Nanobody design against a Mesorhizobium transcriptional regulator

A methionine on a helix was the landmark of this site, its oily side chain lying among charged neighbours. It belonged to our target, a transcriptional regulator from an unclassified Mesorhizobium. Every structure here was predicted, and every verdict on binding was calculated from those models, not measured.

The target sequence: MNFTSQIKPGVQNFMSDPDGKSGLELAVEAIGQAKKLAEMLDITPQAVSQWKQIPHDRVIAVERLTGIHRGRLRPDLYPPELPSVDLVRASA

The starting nanobody: QVQLVESGGGLVQAGGSLRLSCAASGSTFSSYLIGWYRQAPGKQRDFLAVIITDGSTAYADSVKGRFTISRDNAKNTAYLQMNSLKVEDTAVYYCAAIKRGRDLIMYWGQGTQVTVSS

Folding the sequences together gives this model.
């Protein structure tokens, strides 16, 4: 089951990536333990243990610490976009 | 405002060992978390190990038991001891000084190449 066995009406697709792991699970695996991830973020291990997903205000810090792209950490907040505007001018 | 320089990389046969150093200058070294990362060609930079200000550590599963991070605050230097090296450990290795906070800041060295031959 994990989160996917009961997809509720109106709920955004918080589905894990193709291997069935959430962004939070990927981040914890990258660091090796949830307690250390919490220490690197300067928060308590209890705070991280209660997360259902990485809080919106922590996603960039976790990206920096783990190297995991924010779109994989929280795809609901950072979906793939059509980046037509900025890419056209950024060549220099 | 910390500057980091990695050293100790090179060519080594599989099964061998290397010790990387990360020398810091500038701001107070002892107040930073120190991390080691690596980047193989065409891949993203991967976390390997971290040492917290209190000396406690964590490791990525891929290196746990083979790599050991340490720091010497008196010398403003961190180390990565790499044992039982494998060809897949071939990468550029970077140290990072990490300033914790809500707006987390990472300072990076230039990297040192490690090449593991079979």
């Amino acid at each position: 089951m994990n989160f996917t066995s009961q997809i509720k009406p109106g709920v955004q697709n918080f589905m894990s990536d193709p291997d069935g792991k959430s962004g939070l699970e990927l981040a914890v695996e990258a660091i090796g333990q949830a307690k250390k991830l919490a220490e690197m973020l300067d928060i308590t291990p209890q705070a991280v243990s209660q997360w259902k997903q990485i809080p919106h205000d922590r996603v960039i810090a976790v990206e920096r610490l783990t190297g995991i792209h924010r779109g994989r950490l929280r795809p609901d907040l950072y979906p793939p976009e059509l980046p037509s505007v900025d890419l056209v001018r950024a060549s220099a | 405002q910390v500057q980091l320089v990695e050293s100790g990389g090179g060519l080594v046969q599989a099964g061998g060992s290397l010790r990387l150093s990360c020398a810091a200058s500038g701001s107070t070294f002892s107040s930073y978390l120190i991390g080691w990362y690596r980047q193989a060609p065409g891949k993203q930079r991967d976390f390997l190990a971290v040492i917290i200000t209190d000396g406690s550590t964590a490791y990525a599963d891929s290196v746990k038991g083979r790599f050991t991070i340490s720091r010497d605050n008196a010398k403003n230097t961190a180390y990565l001891q790499m044992n039982s090296l494998k060809v897949e450990d071939t990468a550029v290795y970077y140290c990072a000084a990490i300033k914790r906070g809500r707006d987390l800041i990472m300072y990076w060295g230039q990297g040192t190449q490690v090449t593991v031959s079979s």

Numbering ran sequentially along each chain, not by an antibody scheme. That methionine was the target's Met40, near Lys36, Glu39 and Asp42, and the site extended to a second helix carrying Ala61, Arg64 and Leu65. The nanobody met it with its CDR loops and its framework residues Tyr37 and Phe47. A script chose the swaps, all in the binder, and each variant was compared with the parent, the best design up to then.

1. Alanine 58 to isoleucine, with leucine 104 to isoleucine, ranked far worse. In the parent, CDR2's Ala58 touched the target's Lys36, while CDR3's Leu104 lay against the target's Ala61, Arg64 and Leu65. The variant could not be placed reliably. Branching close to the backbone may have crowded either spot.

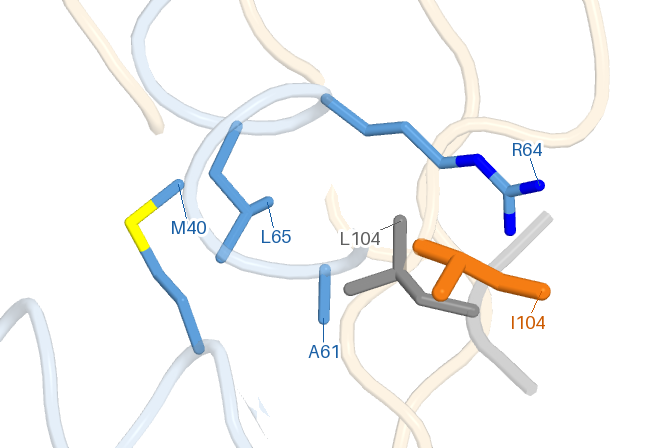
Leucine 104 to isoleucine, overlaid on the parent's pose near target Ala61, Arg64 and Leu65, with the old side chain gray, the new one orange and target residues blue. In every panel, a dashed line is a polar contact in that particular model; a bond that most other predictions lack is treated as absent in the text.

2. Threonine 57 to glutamine, arginine 100 to histidine and arginine 102 to tyrosine also ranked far worse, with no dependable binding mode. The binder's Arg100, in CDR3, had formed a salt bridge with the target's Asp42, hydrogen-bonded to its Glu39 backbone and leaned on Met40. Shorter, mostly neutral histidine probably could not do all that. The other two positions had made little contact.

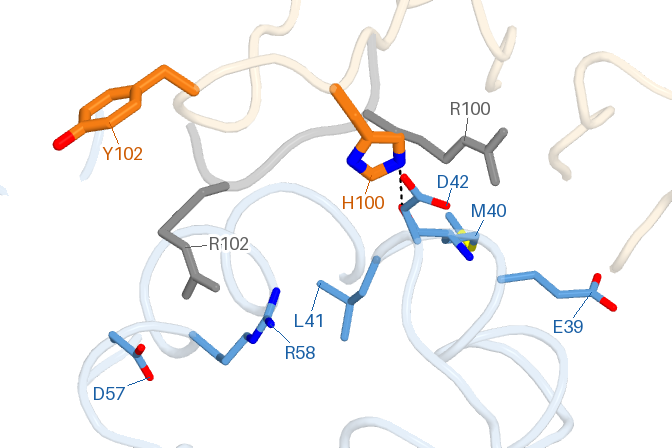
Arginine 100 to histidine and arginine 102 to tyrosine, with target Glu39, Asp42, Asp57 and Arg58.

3. Pairing leucine 33 to asparagine with arginine 102 to leucine gave a far worse rank. The binder's Leu33, in CDR1, had rested on the target's Met40, whereas Arg102 had no consistent partner. The model settled on no clear complex, perhaps because a polar amide was a poor companion for methionine.

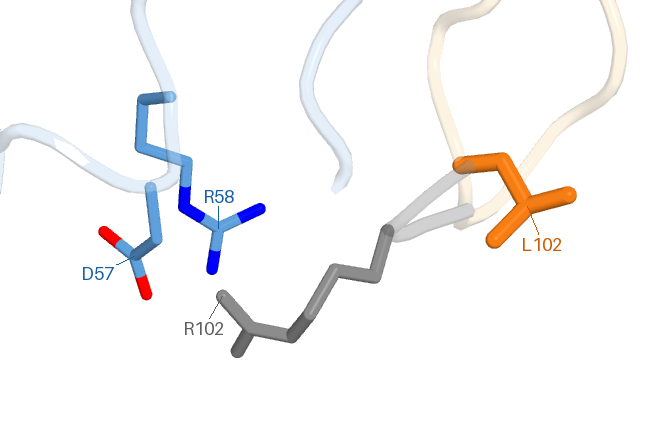
Arginine 102 to leucine, overlaid on the parent's pose near target Asp57 and Arg58.

4. Leucine 33 to isoleucine and methionine 106 to glutamine ranked far worse too, leaving the placement uncertain. Isoleucine kept the oily character that had met the target's Met40, but changed its shape. Glutamine put a polar group where CDR3's Met106 had lain against the target's Arg64. Either could have mattered.

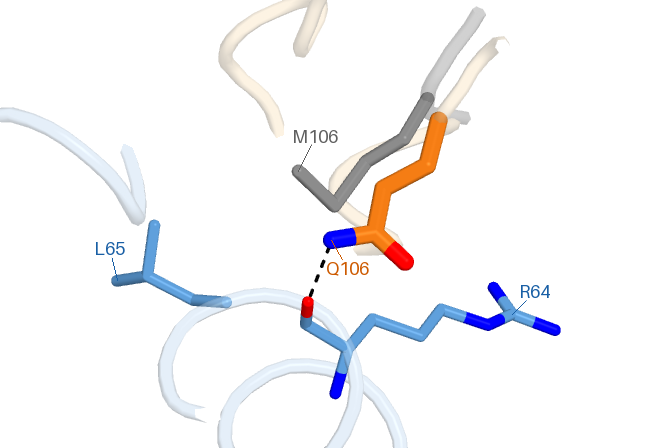
Methionine 106 to glutamine, beside target Arg64 and Leu65.

5. The variant with leucine 33 to proline, threonine 57 to isoleucine and tyrosine 59 to asparagine ranked worse. The CDR2 positions 57 and 59 only grazed the target, before and after. Proline gave up the contact with the target's Met40, and the binder's Arg100 lost its salt bridge to Asp42, losses that plausibly explained the decline.

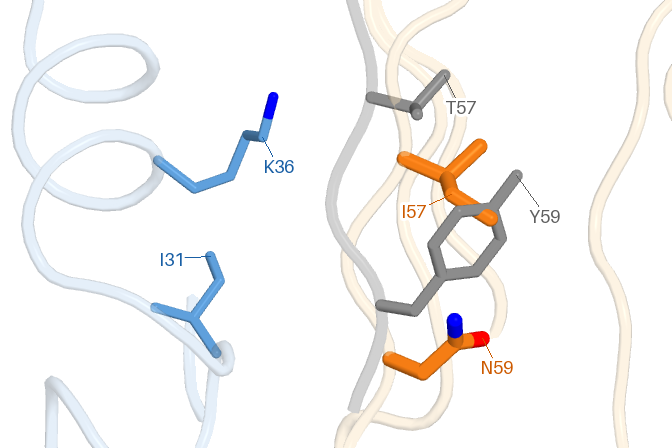
Threonine 57 to isoleucine and tyrosine 59 to asparagine, near target Ile31 and Lys36.

6. With alanine 58 to isoleucine and arginine 100 to valine, the design ranked far worse. No trustworthy pose emerged. Valine had neither the charge nor the reach that arginine had used at the target's Asp42, although added bulk beside the target's Lys36 was also a suspect.

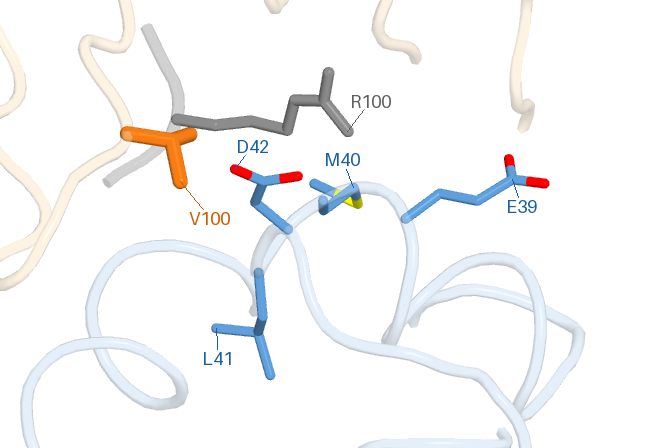
Arginine 100 to valine, with target Glu39, Met40 and Asp42.

7. Three CDR2 swaps, valine 50 to tryptophan, isoleucine 52 to tyrosine and tyrosine 59 to isoleucine, probably ranked worse. Tryptophan extended valine's contacts with the target's Lys36 and Met40 to Ile31 and Leu65. The new tyrosine reached Met40 and hydrogen-bonded to the Lys36 backbone, while position 59 stayed peripheral. But the binder's Ile98, Arg100 and Leu104 lost packing against Leu65, Asp42 and Arg64, respectively, as though the rings had displaced CDR3.

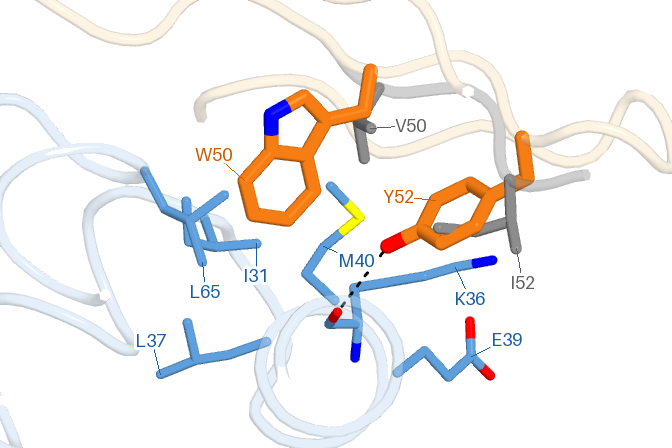
Valine 50 to tryptophan and isoleucine 52 to tyrosine, among target Ile31, Lys36, Met40 and Leu65.

8. Threonine 57 to aspartate, arginine 100 to histidine and leucine 104 to lysine ranked far worse together, and the complex was poorly defined. Besides removing the arginine that paired with the target's Asp42, the swaps brought a positive charge to the nonpolar patch at its Ala61 and Leu65. Close to the target's Arg64, that seemed a poor match.

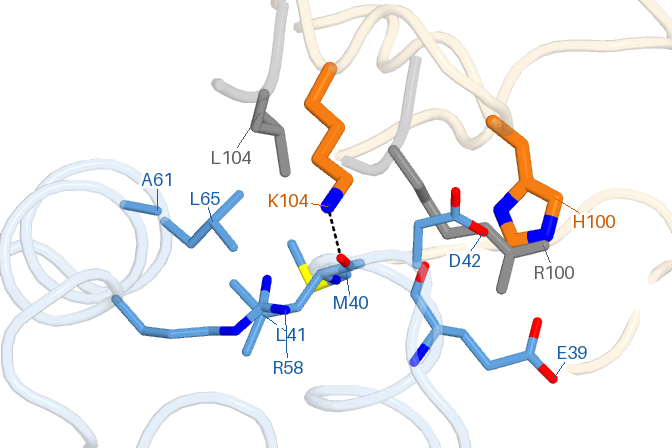
Leucine 104 to lysine and arginine 100 to histidine, with target Asp42, Ala61 and Leu65.

9. Valine 50 to glutamate, alongside isoleucine 98 to phenylalanine, ranked far worse. The binder's Val50 had touched the target's Lys36 and Met40, and CDR3's Ile98 its Leu65. No credible arrangement remained. Glutamate might have paired with the lysine, but burying a charge against methionine would be costly, and the ring may have been too large.

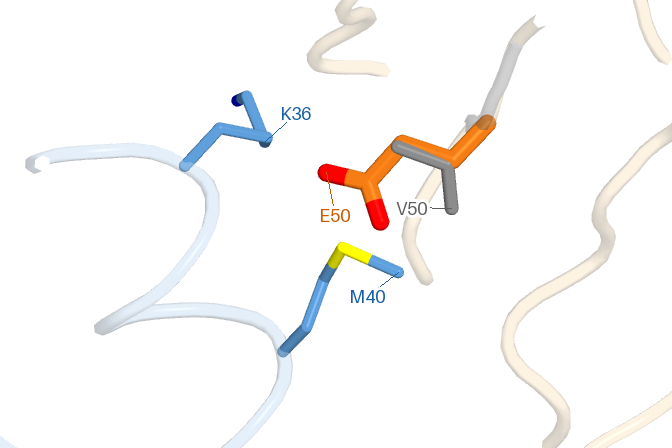
Valine 50 to glutamate, overlaid on the parent's pose beside target Lys36 and Met40.

10. Isoleucine 52 to leucine, alanine 58 to glycine and aspartate 103 to serine ranked better. Position 52 moved its contact from the target's Lys36 to Glu39, glycine only brushed Lys36, and position 103 stayed free. The binder's Thr57 backbone now hydrogen-bonded to Lys36, and its Phe47 reached Met40. Removing a methyl group may have let CDR2 settle closer. All three swaps entered the new parent.

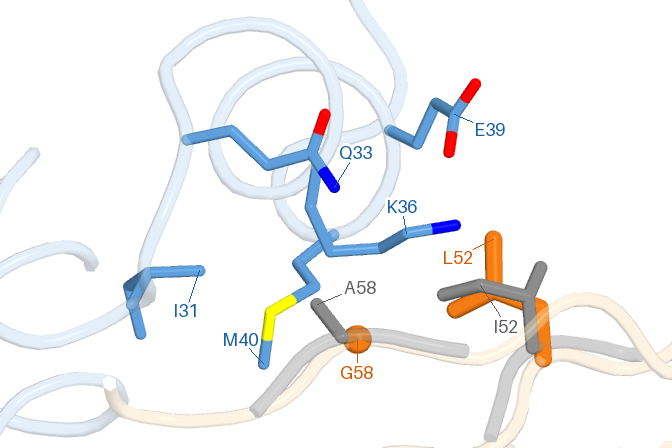
Isoleucine 52 to leucine and alanine 58 to glycine, with target Lys36, Glu39 and Met40.

11. Combining valine 50 to tryptophan, leucine 52 to histidine and arginine 102 to valine produced a far worse rank and no reliable pose. In this parent, the binder's Arg102 had a salt bridge to the target's Asp57, though it also sat near the like-charged target Arg58. Losing that bridge, or crowding CDR2 with two rings, could have been responsible.

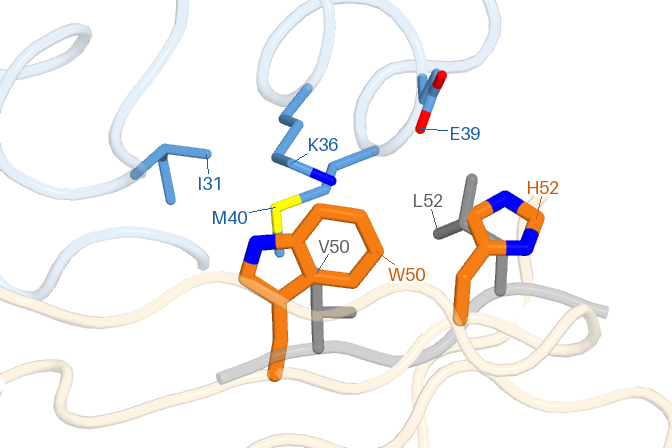
Valine 50 to tryptophan and leucine 52 to histidine, near target Lys36, Glu39 and Met40.

12. Serine 31 to threonine and leucine 52 to phenylalanine ranked better. Position 31, in CDR1, had no lasting contact either way. Where leucine had met only the target's Glu39, phenylalanine spanned Lys36, Glu39 and Met40, although the binder's Val50 let go of Lys36. A flat ring across the methionine and the carbon stems of its charged neighbours was the likelier explanation. Both swaps were carried forward.

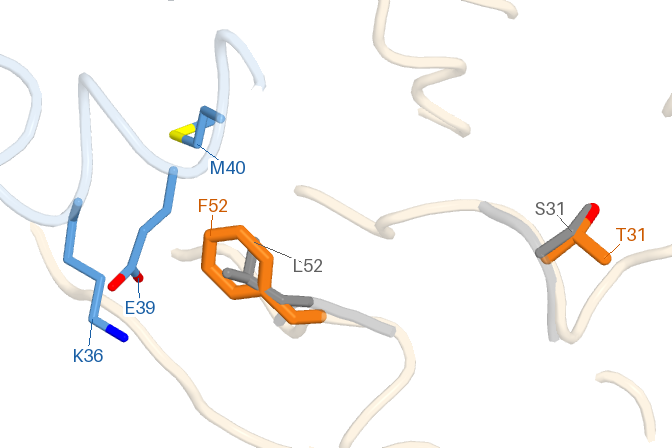
Leucine 52 to phenylalanine and serine 31 to threonine, with target Lys36, Glu39 and Met40.

13. Phenylalanine 52 to glutamine, arginine 102 to aspartate and leucine 104 to tyrosine ranked far worse. The variant lacked a convincing placement. It had removed the ring over the target's Met40 and put a larger side chain by its Ala61 and Leu65, both plausible costs. The binder's Arg102 had held no stable contact in this parent.

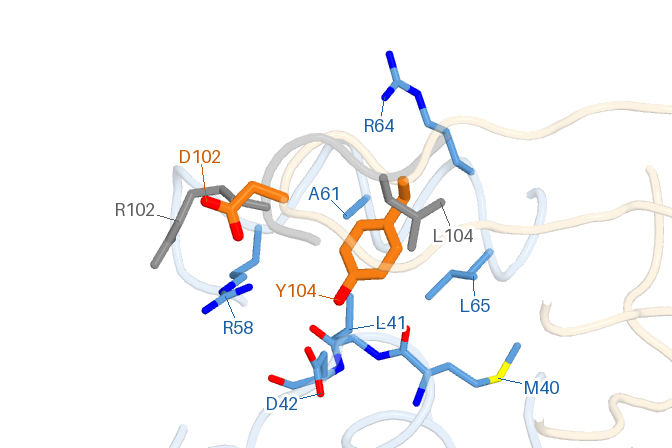
Leucine 104 to tyrosine and arginine 102 to aspartate, overlaid on the parent's pose near target Arg58, Ala61, Arg64 and Leu65.

14. Aspartate 54 to serine, with serine 103 to proline, ranked better. Position 54, in CDR2, stayed clear of the target, and proline merely skimmed the target's Arg64. The binder's Ser56 regained a hydrogen bond to Lys36, while its Leu104 lost packing on Arg64. The contacts explained little, though proline may have stiffened CDR3. This variant became the parent.

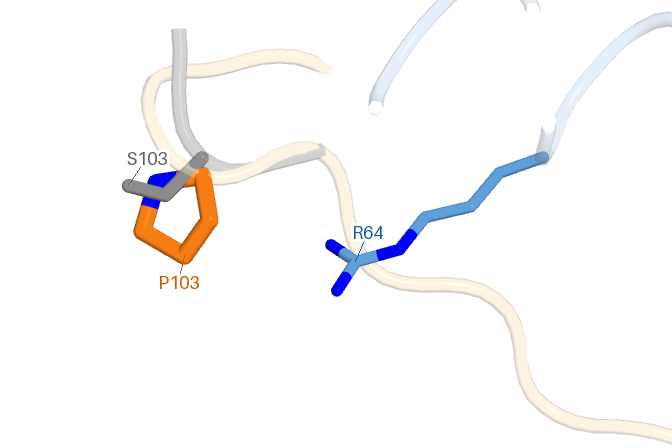
Serine 103 to proline, beside target Arg64.

15. After phenylalanine 52 to tryptophan and serine 56 to histidine, the design ranked worse. Histidine kept serine's hydrogen bond to the target's Lys36 and added one to Glu39. Tryptophan still covered Glu39 and Met40 but left Lys36. The extra bond apparently did not make up for a poorer fit of the larger side chains.

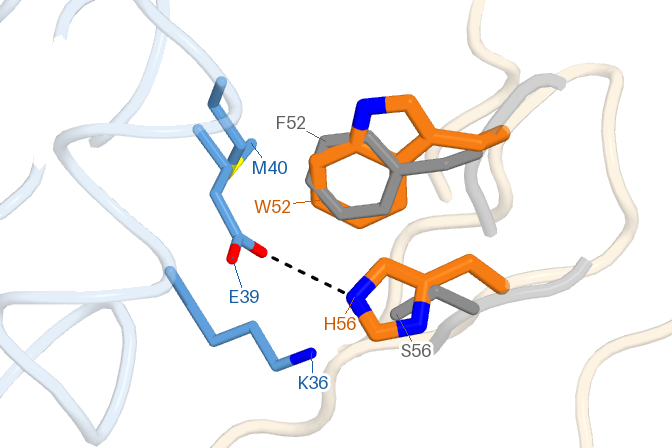
Phenylalanine 52 to tryptophan and serine 56 to histidine, with target Lys36, Glu39 and Met40.

16. Phenylalanine 52 to glycine and isoleucine 98 to methionine ranked far worse. The new methionine held the target's Leu65 and also reached Met40. Glycine, however, left only a faint touch on Glu39, and the binder's Thr57 lost its backbone bond to Lys36. The missing ring was the more likely cause.

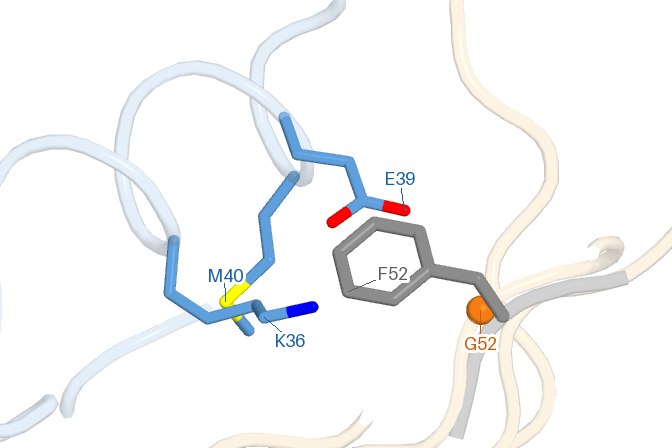
Phenylalanine 52 to glycine, near target Lys36, Glu39 and Met40.

17. Serine 56 to leucine plus arginine 100 to tyrosine ranked far worse, with no well-defined complex. Leucine could not supply serine's hydrogen bond to the target's Lys36, and tyrosine could not form the salt bridge with its Asp42. Hydrophobic bulk seemed no substitute for these polar links.

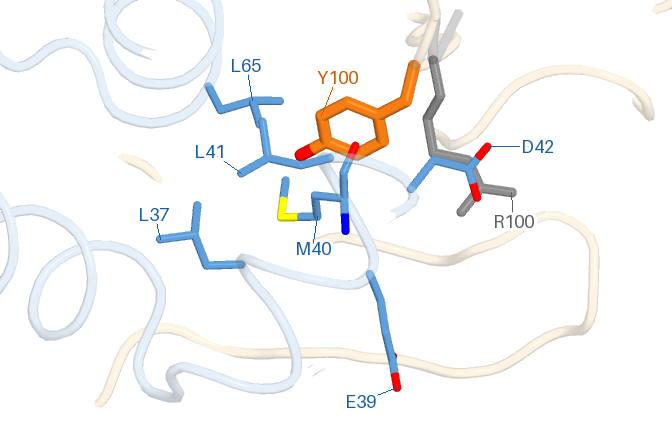
Arginine 100 to tyrosine, overlaid on the parent's pose near target Glu39, Met40 and Asp42.

18. Glycine 58 to tyrosine and leucine 104 to phenylalanine gave a far worse rank. Tyrosine lay against the target's Lys36 and hydrogen-bonded to Glu39, while phenylalanine kept leucine's contacts and added packing on Arg64. Yet the binder's Phe52 and Ser56 both lost Lys36, its Leu33 lost Met40, and its own Lys64 came near the like-charged Lys36. The new bulk appeared to have pushed established contacts apart.

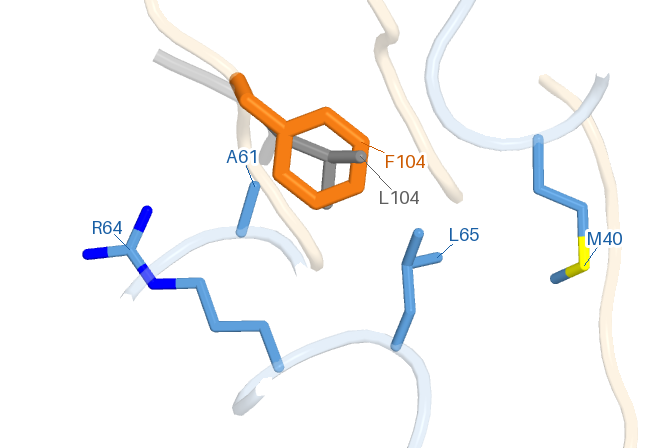
Leucine 104 to phenylalanine, among target Met40, Ala61, Arg64 and Leu65.

19. Leucine 33 to phenylalanine, together with phenylalanine 52 to tryptophan, ranked far worse. Both original residues had pressed on the target's Met40, and enlarging them at once may have overfilled that space. The variant's position on the target remained unresolved.

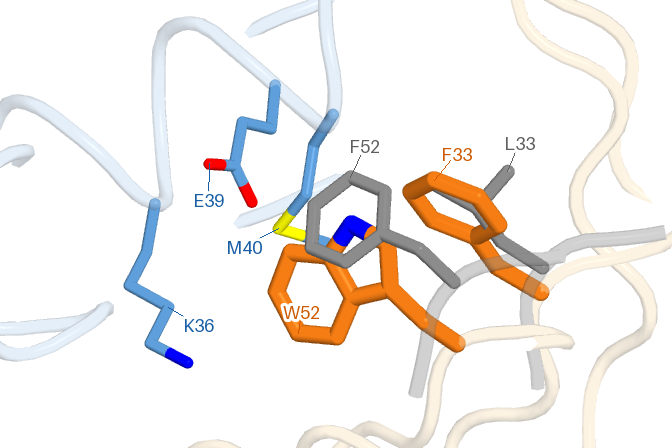
Phenylalanine 52 to tryptophan and leucine 33 to phenylalanine, with target Lys36, Glu39 and Met40.

Variant 14 was the best overall. It ranked far better than the start, had a confidently predicted interface, and carried Thr31, Phe52, Ser54, Gly58 and Pro103.

Its sequence: QVQLVESGGGLVQAGGSLRLSCAASGSTFSTYLIGWYRQAPGKQRDFLAVIFTSGSTGYADSVKGRFTISRDNAKNTAYLQMNSLKVEDTAVYYCAAIKRGRPLIMYWGQGTQVTVSS

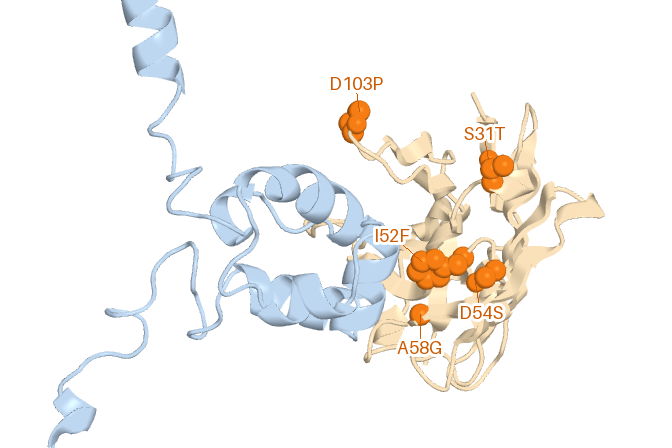
The final complex, with the target pale blue, the binder pale orange and side chains that differ from the start as orange spheres.

So what did this target want? Swaps always came in groups, so the lessons for single positions were inferences. The predictions favored a close hydrophobic cover for the target's Met40, from the binder's Leu33, Phe47, Val50 and Phe52. At its Lys36, they favored a small, polar stretch of CDR2, with hydrogen bonds from Ser56 and the Thr57 backbone, and glycine at 58 leaving room.

The target's Asp42 seemed to need a long, positive side chain, the binder's Arg100. Around Ala61, Arg64 and Leu65, the models favored the binder's aliphatic Ile98, Leu104 and Met106, supported by Tyr37 and its hydrogen bond to the Leu65 backbone.

They disfavored variants that replaced Leu33, Arg100 or Leu104, introduced charge at the nonpolar patches, stripped the ring from 52, or added bulk at 50 or 58. Above all, the predictions favored keeping the existing fit over adding contacts that displaced it.